# Mutating a minibinder against a RICIN domain-containing protein

The target is a RICIN domain-containing protein from an unclassified Pseudomonas.

Target sequence: MKKESTSPEQTPKGAPETLFQVTAGVYKIRTALNNSSLVDMALTENSDRTHNVKLYHANDEPESTWQIHQAPNGKYRIKNGKHAHLSLTTSDDWVIAKSDNTTYPNMWTFKKADDEFVFIEAGSKVMDVRGSSTKDNTPIIVWPNQESRNQKFKLIKIRDL

Starting binder sequence: QKKGPLTPEEQQARDMQDLFAEFFGLPHGPEYKQAQDLLMAAFDSGSPEAIKKFKDFMARTKAEAEAKAAQ

The predicted pose of the binder on its target:
Amino acid sequence: MKKESTSPEQTPKGAPETLFQVTAGVYKIRTALNNSSLVDMALTENSDRTHNVKLYHANDEPESTWQIHQAPNGKYRIKNGKHAHLSLTTSDDWVIAKSDNTTYPNMWTFKKADDEFVFIEAGSKVMDVRGSSTKDNTPIIVWPNQESRNQKFKLIKIRDL
Amino acid sequence: QKKGPLTPEEQQARDMQDLFAEFFGLPHGPEYKQAQDLLMAAFDSGSPEAIKKFKDFMARTKAEAEAKAAQ
């Protein structure tokens, strides 16, 4: 008789069943790829009023930090630590920072991945370091959750709001 | 805002960031996907040839848009 088990040691698609609560605060968002590089916002405003959001080597500059707080609907806003009027949002598959408006989604959820990491969700997609590259200025995108290491981040709280 | 003068490595990173800024200035239209592919080829390789190819495509696209607007 064949053992019919869906693998009690495995969770479907990593750990989507485990909610992750984030206390309000200012955070570094560090990629699991090298446990060092950070999600960073370029200070230069693009002509379409967006700012590039990219990977950058470890640093203590405020534009590489993010204010995270939960909204009344249970989702989170993620605003730049240097320019708090600029929120993380998406345009197509790009993650960018832009002033809040009704044109772009700007709400995020967190799901526990493994160990110390989380998935950072925008709708049905998750934050993703494009191509698993750790080069400075690697784009941050949103992509279907593949449970891959380039989609896992550590949230490091550096102070309260 | 960066601390101190740019190192050569920081200047290269800024130059690459400027390519992304140029791309994000392009409206969605028939040239958008090709511009995106050329940008990512430049980023992935870092080669001067790939960078030039992207920059030439963007300049040509801008010139064509300006010429069309003048008609």
């Amino acid at each position: 008789m064949k053992k019919e088990s869906t693998s009690p040691e495995q969770t479907p698609k990593g750990a989507p069943e485990t909610l992750f609560q984030v206390t309000a605060g200012v955070y570094k968002i560090r990629t699991a790829l090298n446990n060092s590089s950070l999600v960073d916002m370029a200070l230069t405003e693009n002509s379409d009023r967006t700012h590039n959001v990219k990977l950058y080597h470890a640093n203590d500059e405020p534009e590489s930090t993010w204010q995270i707080h939960q909204a009344p609907n249970g989702k989170y806003r993620i605003k730049n630590g240097k320019h708090a009027h600029l929120s993380l949002t998406t345009s197509d598959d790009w993650v960018i920072a832009k002033s809040d408006n009704t044109t772009y989604p700007n709400m995020w959820t967190f799901k526990k991945a493994d160990d110390e990491f989380v998935f950072i969700e925008a709708g049905s997609k998750v934050m993703d370091v494009r191509g698993s590259s750790t080069k400075d200025n690697t784009p941050i995108i949103v992509w279907p959750n593949q449970e891959s290491r380039n989609q896992k981040f550590k949230l490091i709280k550096i102070r309260d709001l | 805002q960066k601390k101190g003068p740019l190192t050569p490595e920081e200047q290269q990173a800024r130059d690459m960031q400027d390519l992304f800024a140029e791309f994000f200035g392009l409206p969605h239209g028939p040239e958008y996907k090709q511009a995106q592919d050329l940008l990512m080829a430049a980023f992935d390789s870092g080669s001067p040839e790939a960078i030039k190819k992207f920059k030439d495509f963007m300049a040509r696209t801008k010139a064509e848009a300006e010429a069309k607007a003048a008609q």

Every structure here, and the effect of every mutation, is a computed prediction rather than a measurement.

## Step 1: F20I+G25S

The F20I+G25S variant is predicted to engage the target far less strongly than the starting design, our baseline. On binder helix 1, F20 lies against target W94 and P139, while G25 only grazes target S47. The variant cannot be placed reliably. Isoleucine may fit poorly where a flat ring sat, but its effect cannot be separated from the serine's. Neither is kept.

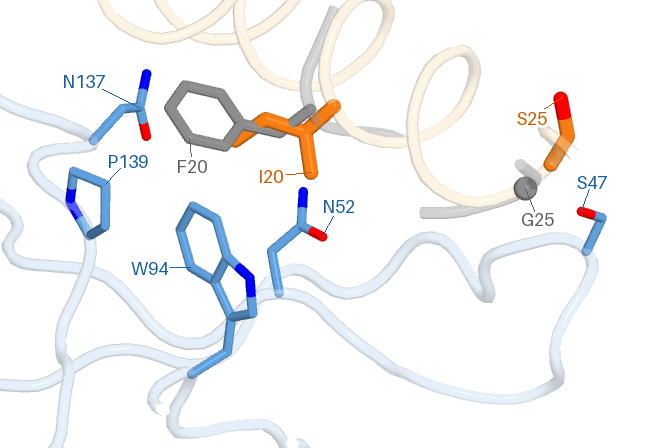
F20I+G25S laid onto the earlier design's pose near target S47, W94 and P139, with old side chains gray, new ones orange and target residues blue. Here and below, any dashes link polar atoms that lie close in one sampled model; the text counts only contacts that most of the models share.

## Step 2: D44N

For D44N, predicted binding is much weaker than the baseline's. D44, on binder helix 2, forms a salt bridge with target R130, and with asparagine there the model finds no convincing pose. The amide keeps roughly the same shape but loses the negative charge, so the charge is probably what counts. D44 stays.

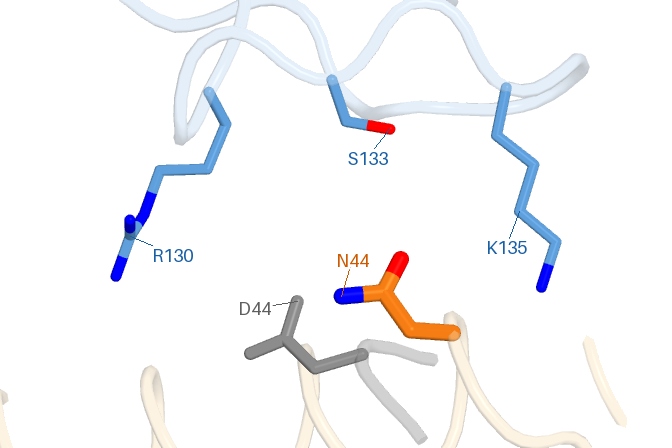
D44N beside target R130, S133 and K135.

## Step 3: F43L

Judged against the baseline, the F43L variant's modelled hold is far looser. F43, on binder helix 2, rests on target K135, N137, T138 and P139 and makes a backbone hydrogen bond to that lysine. The variant's placement is uncertain. Leucine is still hydrophobic, but may lack the breadth to cover this stretch of the target, and it is dropped.

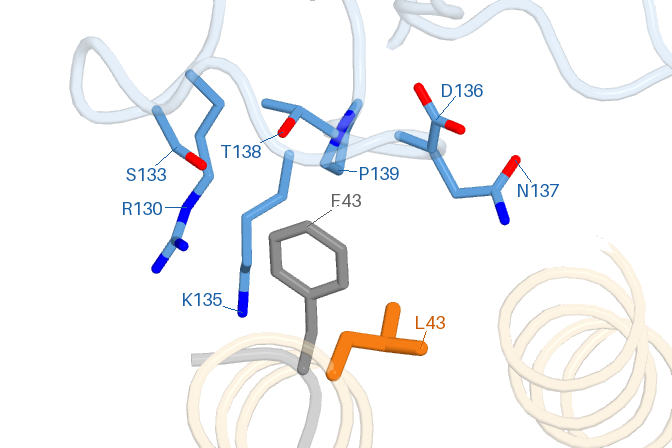
F43L laid onto the earlier design's pose, with target K135, N137, T138 and P139.

## Step 4: K3M+Y32R

The binder bearing K3M+Y32R outperforms the baseline in the prediction, and both mutations are carried forward. Binder position 3, in a loop, has no lasting target contact before or after. On helix 2, Y32 only skims target D92 and W94, whereas R32 forms a salt bridge with that aspartate.

The surroundings adjust too. Binder Q36 gains hydrogen bonds to the side chain and backbone of target D93, and binder F20 meets target N52. Binder Q17 and H28 lose their hydrogen bonds to target N52 and D92, respectively, and binder M40 leaves target P139. The new charge pair is a plausible source of the gain, although neither mutation is tested alone.

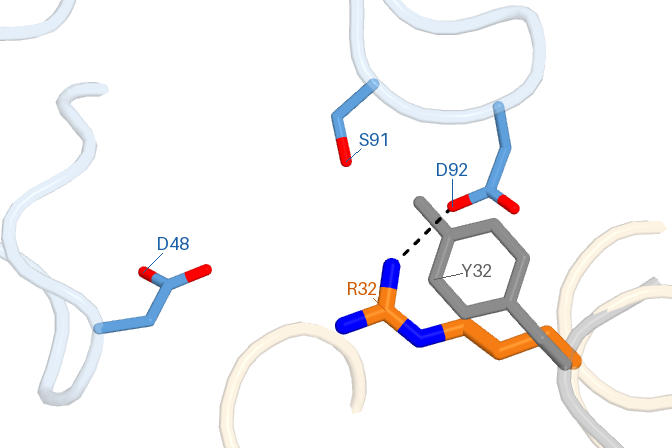
Y32R near target D48, S91 and D92, with the old binder laid onto the new pose.

## Step 5: F23Y+F24T

The F23Y+F24T variant is predicted to engage the target much less strongly than the new baseline. On binder helix 1, F23 touches target W94, and F24 spans target N46, D48, W94 and I96. No dependable pose emerges for the variant. Threonine probably cannot fill the space of a phenyl ring, though the added tyrosine hydroxyl may also cost something. Both phenylalanines stay.

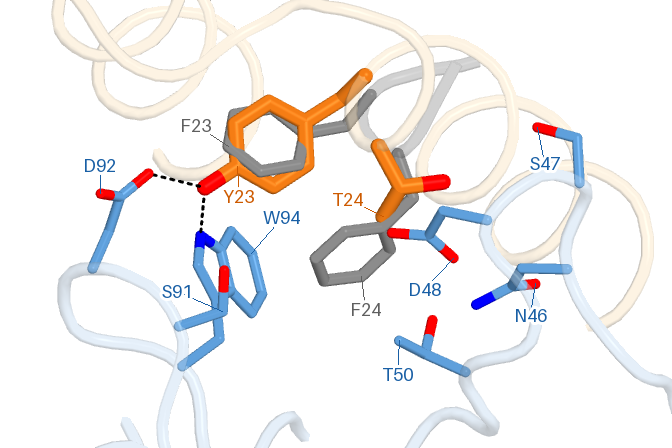
F23Y+F24T with target N46, D48, D92 and W94.

## Step 6: Q36M

With Q36M, computed binding is far weaker than the baseline's. Q36, on binder helix 2, lies against target D93 and W94 and hydrogen-bonds to the aspartate's side chain and backbone. The variant has no well-defined position on the target. Methionine offers similar reach without the amide, which suggests that this spot needs a polar group as well as bulk. Q36 is retained.

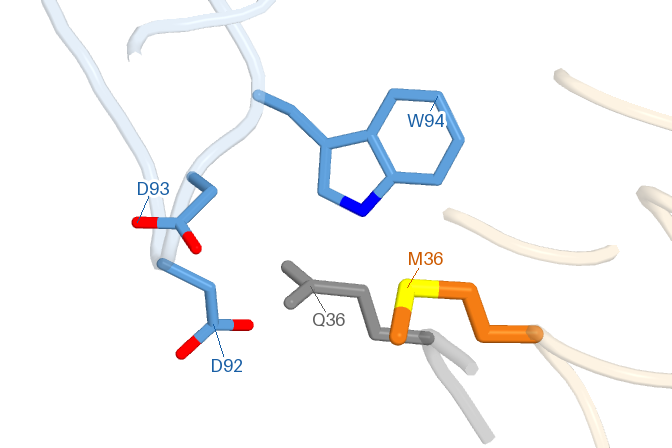
Q36M beside target D92, D93 and W94.

## Step 7: F23Y+F43L

Against the baseline, the predicted hold of F23Y+F43L is much looser, and the pair is discarded. Binder Y23 still touches target W94 and adds a hydrogen bond to target D92. Binder position 43 trades target P139 for W94, while binder M16 and Q17 pick up contacts and M40 loses target I141.

F43L was already costly alone in step 3, so it could account for this loss. The extra hydrogen bonds do not rescue the design.

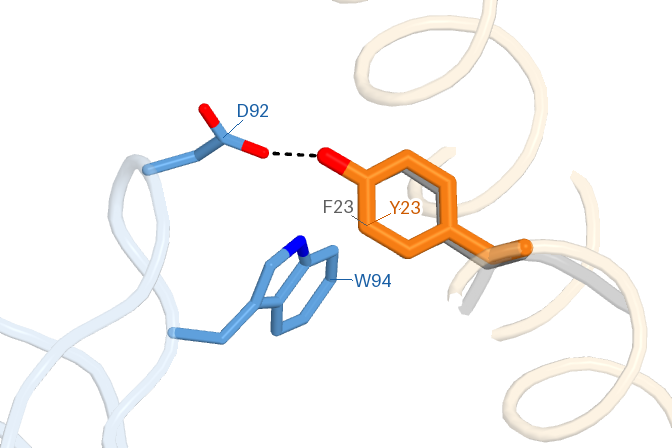
F23Y with target D92 and W94.

## Step 8: Q17M

The binder bearing Q17M is predicted to underperform the baseline by a wide margin. Q17, on binder helix 1, leans on target N137, and the variant cannot be docked with confidence. A long hydrophobic side chain may be unwelcome on this polar surface, though that light contact hardly explains so large a drop. Q17 stays.

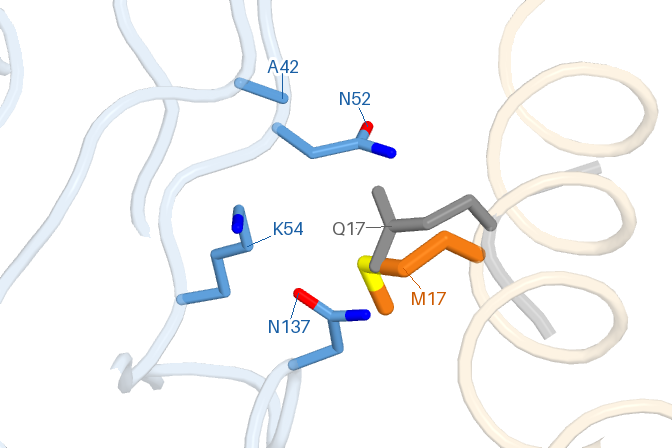
Q17M among target A42, N52, K54 and N137.

## Step 9: Q17L+M40N

The Q17L+M40N variant is expected to engage the target far less strongly than the baseline. Binder Q17 adjoins target N137, and M40, on binder helix 2, lies against target W94, R130 and I141. There is no trustworthy pose afterward. The pair puts a hydrophobic group in polar surroundings and an amide against largely hydrophobic ones. Either could be responsible, and neither is kept.

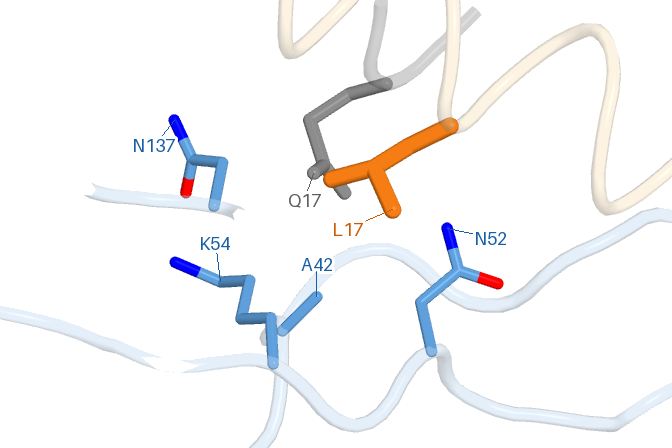
Q17L among target A42, N52, K54 and N137.

## Step 10: F20H

For F20H, predicted binding is far stronger than the baseline's, and this variant becomes the new baseline. Binder H20 sits against target N52, W94 and P139, just as phenylalanine did. The differences lie elsewhere: binder A13 settles against target D136, and binder Q17 regains its backbone hydrogen bond to target N52 and adds a hydrogen bond to target K54. Binder Q36 lets go of target D93, so that particular partner seems dispensable.

My reading is that a smaller, more polar ring preserves the flat packing while letting helix 1 seat better beside the target's asparagine.

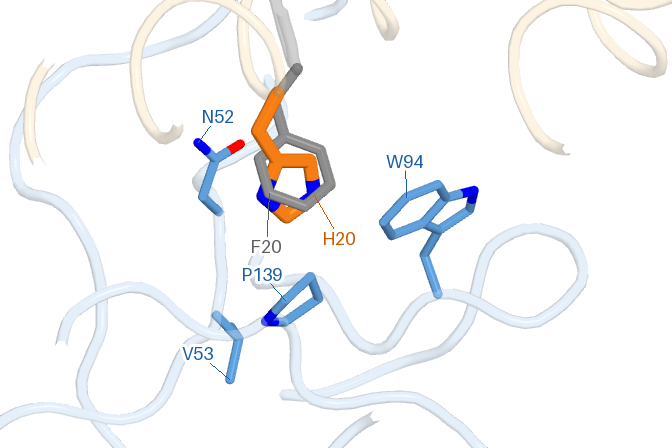
F20H with target N52, V53, W94 and P139.

## Step 11: F24I

Compared with this baseline, the F24I variant's modelled hold is far looser. Binder F24 reaches from target loop residues N46 and D48 to strand residues W94 and I96, and isoleucine leaves the binding mode unresolved. Hydrophobicity alone appears insufficient, with the ring's reach and flat face probably needed as well. F24 is retained.

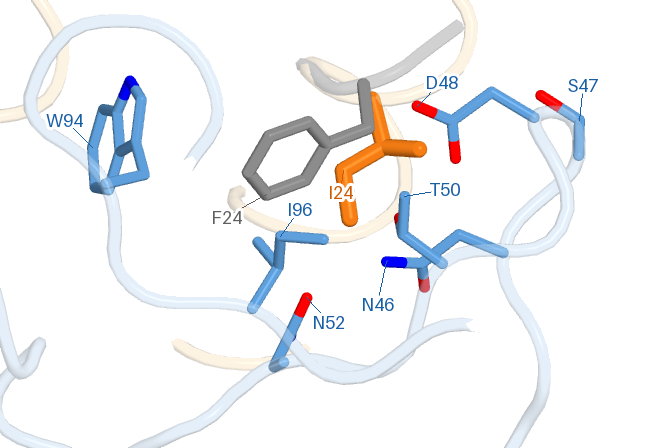
F24I laid onto the earlier design's pose, with target N46, D48, W94 and I96.

## Step 12: A13K+H20F

The binder bearing A13K+H20F falls far below the baseline in the prediction. A13, on binder helix 1, nestles against target D136 and makes a backbone hydrogen bond to target N137, while binder H20 meets target N52, W94 and P139. The variant has no credible placement. Because H20F undoes the large gain of step 10, we learn little about the lysine itself. Both are dropped.

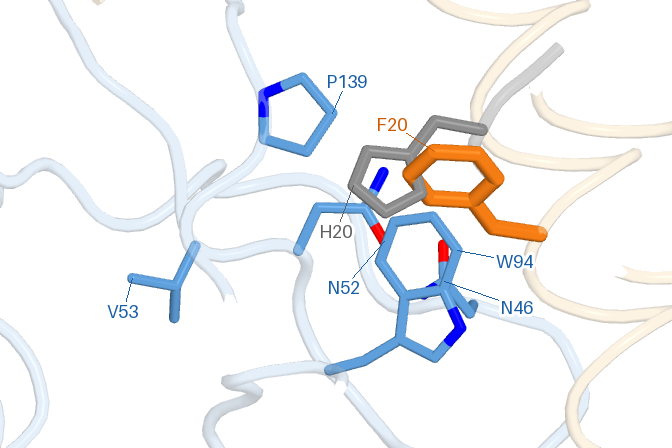
H20F with target N46, N52, W94 and P139.

## Step 13: A13G+F23M

The A13G+F23M variant is predicted to engage the target much less strongly than the baseline, which stands. Binder G13 merely brushes target N137, without alanine's hydrogen bond or its contact with target D136. Binder M23 still reaches target W94.

Binder Q17 loses its hydrogen bonds to target K54 and N137, and binder H20 leaves target P139. New salt bridges from binder K2 to target D40 and E63 do not compensate. Helix 1 seems less well seated, whether through glycine's flexibility or the missing ring.

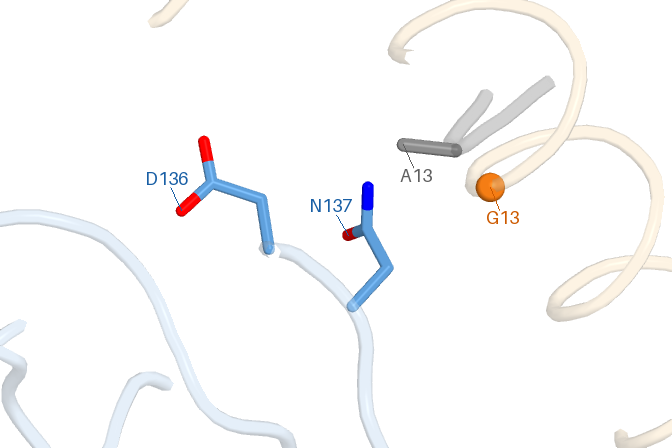
A13G beside target D136 and N137.

## Step 14: M40I

With M40I, computed binding is much weaker than the baseline's. Binder M40 touches both target W94 and R130, whereas I40 keeps only the arginine. Isoleucine branches close to the backbone, and that rigid bulk may sit awkwardly where methionine can bend. The cost could therefore reflect shape more than the missing contact. M40 stays.

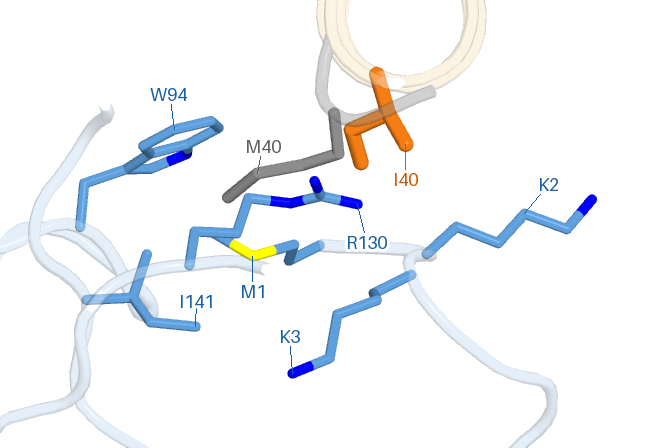
M40I with target W94, R130 and I141.

## Step 15: F24R

Judged against the baseline, the F24R variant's predicted hold is far looser. Binder R24 makes a salt bridge with target D48 and a hydrogen bond to target T50, but gives up the ring's packing, including that against target W94 and I96. Binder A13 and Q17 also rearrange, losing hydrogen bonds to target N137 and K54, respectively. The new polar contacts apparently cannot replace the aromatic fit, and the mutation is dropped.

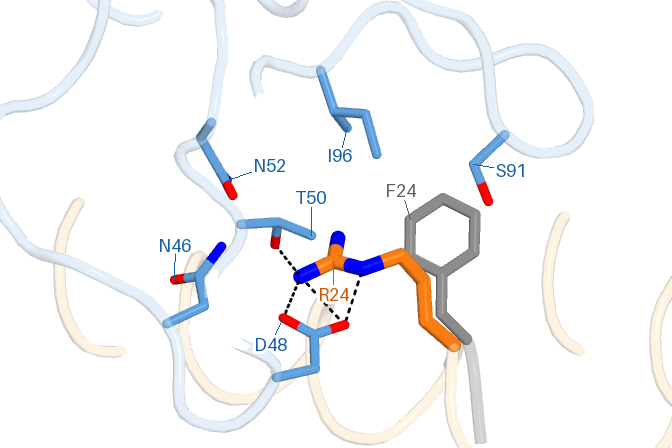
F24R near target N46, D48, T50 and I96, with the old binder laid onto the new pose.

## Step 16: H20N+A21Q

The binder bearing H20N+A21Q is predicted to underperform the baseline heavily. Binder H20 rests on target N52, W94 and P139, while its helix neighbor A21 scarcely reaches target N46 and N52. The model cannot settle on a pose for the variant. Asparagine keeps polarity but loses the ring, and glutamine may crowd the interface. Either might hurt, and neither is kept.

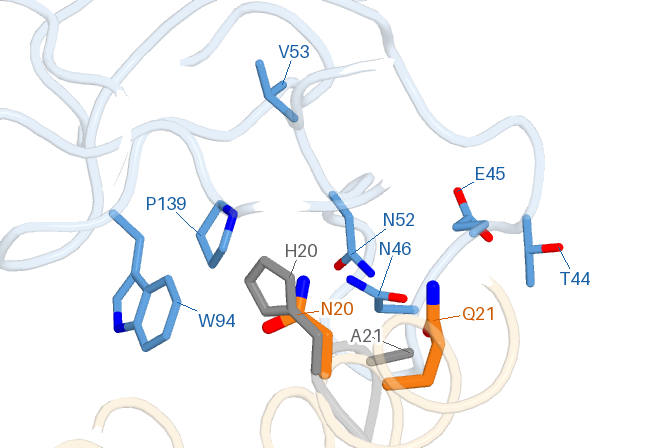
H20N+A21Q laid onto the earlier design's pose, with target N46, N52, W94 and P139.

## Step 17: Q17G+M40G

The Q17G+M40G variant is predicted to engage the target about as strongly as the baseline, which stays in place. Binder G17 keeps the backbone hydrogen bond to target N52 but loses target K54 and N137. Binder G40 leaves target W94 and hardly meets target R130.

The contacts do not explain this tolerance. It suggests that neither side chain is essential, at least when both go together, and that the earlier losses with Q17M and M40I came from adding something ill-fitting.

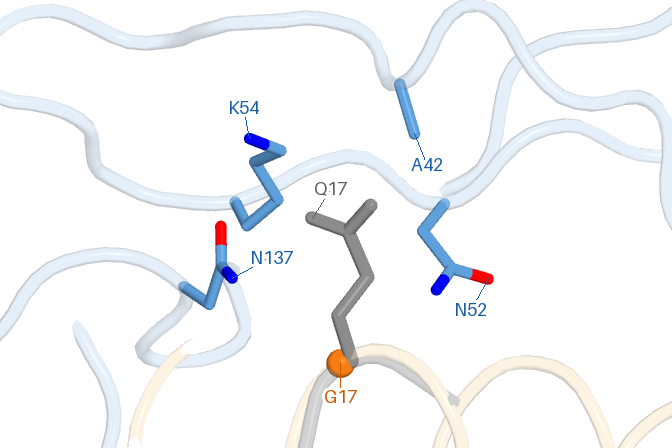
Q17G among target A42, N52, K54 and N137.

## Step 18: A13P+M40I

For A13P+M40I, predicted binding is far weaker than the baseline's. Binder A13 lies against target D136 and bonds to target N137, binder M40 touches target W94 and R130, and the variant yields no reliable complex. Proline may distort helix 1, but M40I alone already causes a large loss, so proline's share is unknown. Neither is carried forward.

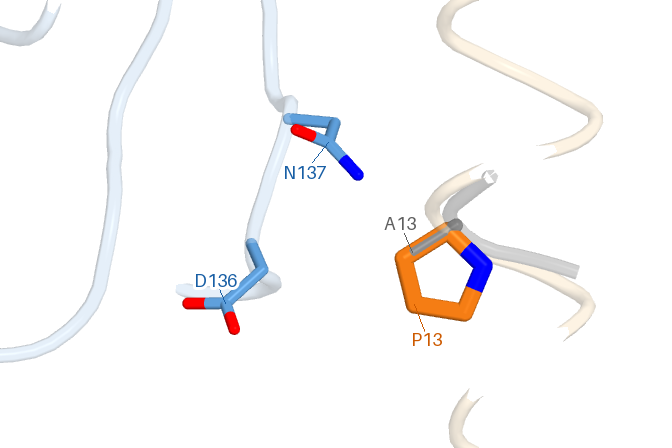
A13P beside target D136 and N137.

## The final design and what the target favors

The best design carries K3M+F20H+Y32R. It is predicted to bind far better than the starting design, with a confidently modelled interface.

Final binder sequence: QKMGPLTPEEQQARDMQDLHAEFFGLPHGPERKQAQDLLMAAFDSGSPEAIKKFKDFMARTKAEAEAKAAQ

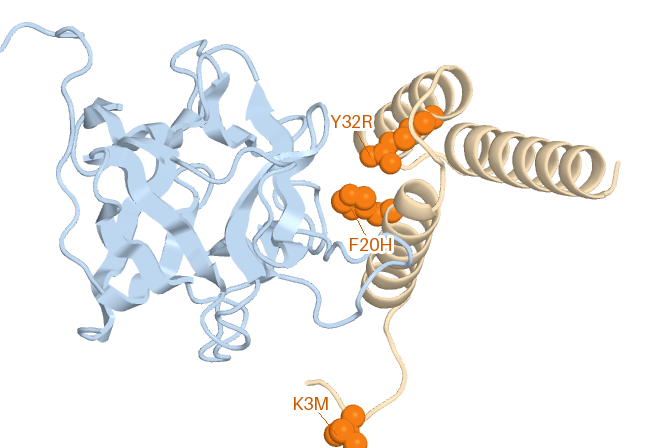
The whole final complex, with the target pale blue, the binder pale orange and side chains that differ from the start as orange spheres.

The predictions favor two helices gathered around target W94, with flat rings doing much of the packing. Histidine is preferred to phenylalanine at binder position 20, between target N52, W94 and P139. Phenylalanine is favored at binder position 24, against target W94 and I96, and at 43, against target P139. Binder F23 and L39 also flank the tryptophan, though the first is never changed alone and the second is untested.

Around this core, the predictions favor complementary polar groups: a negative charge at binder position 44 for target R130, and glutamine at 36, which ends up hydrogen-bonded to target W94. Arginine at binder position 32 probably suits target D92, with the caveat that it arrives alongside K3M. Alanine remains the best-supported choice at binder position 13, beside target D136 and N137, although its replacements all come paired with other mutations.

The changes to avoid are swapping the rings at binder positions 24 and 43 for aliphatic side chains, trading F24 for a salt bridge, neutralizing D44, and putting methionine at 17 or 36 or isoleucine at 40. Binder positions 17 and 40 tolerate glycine together, so there the predictions suggest that an ill-fitting side chain costs more than having none.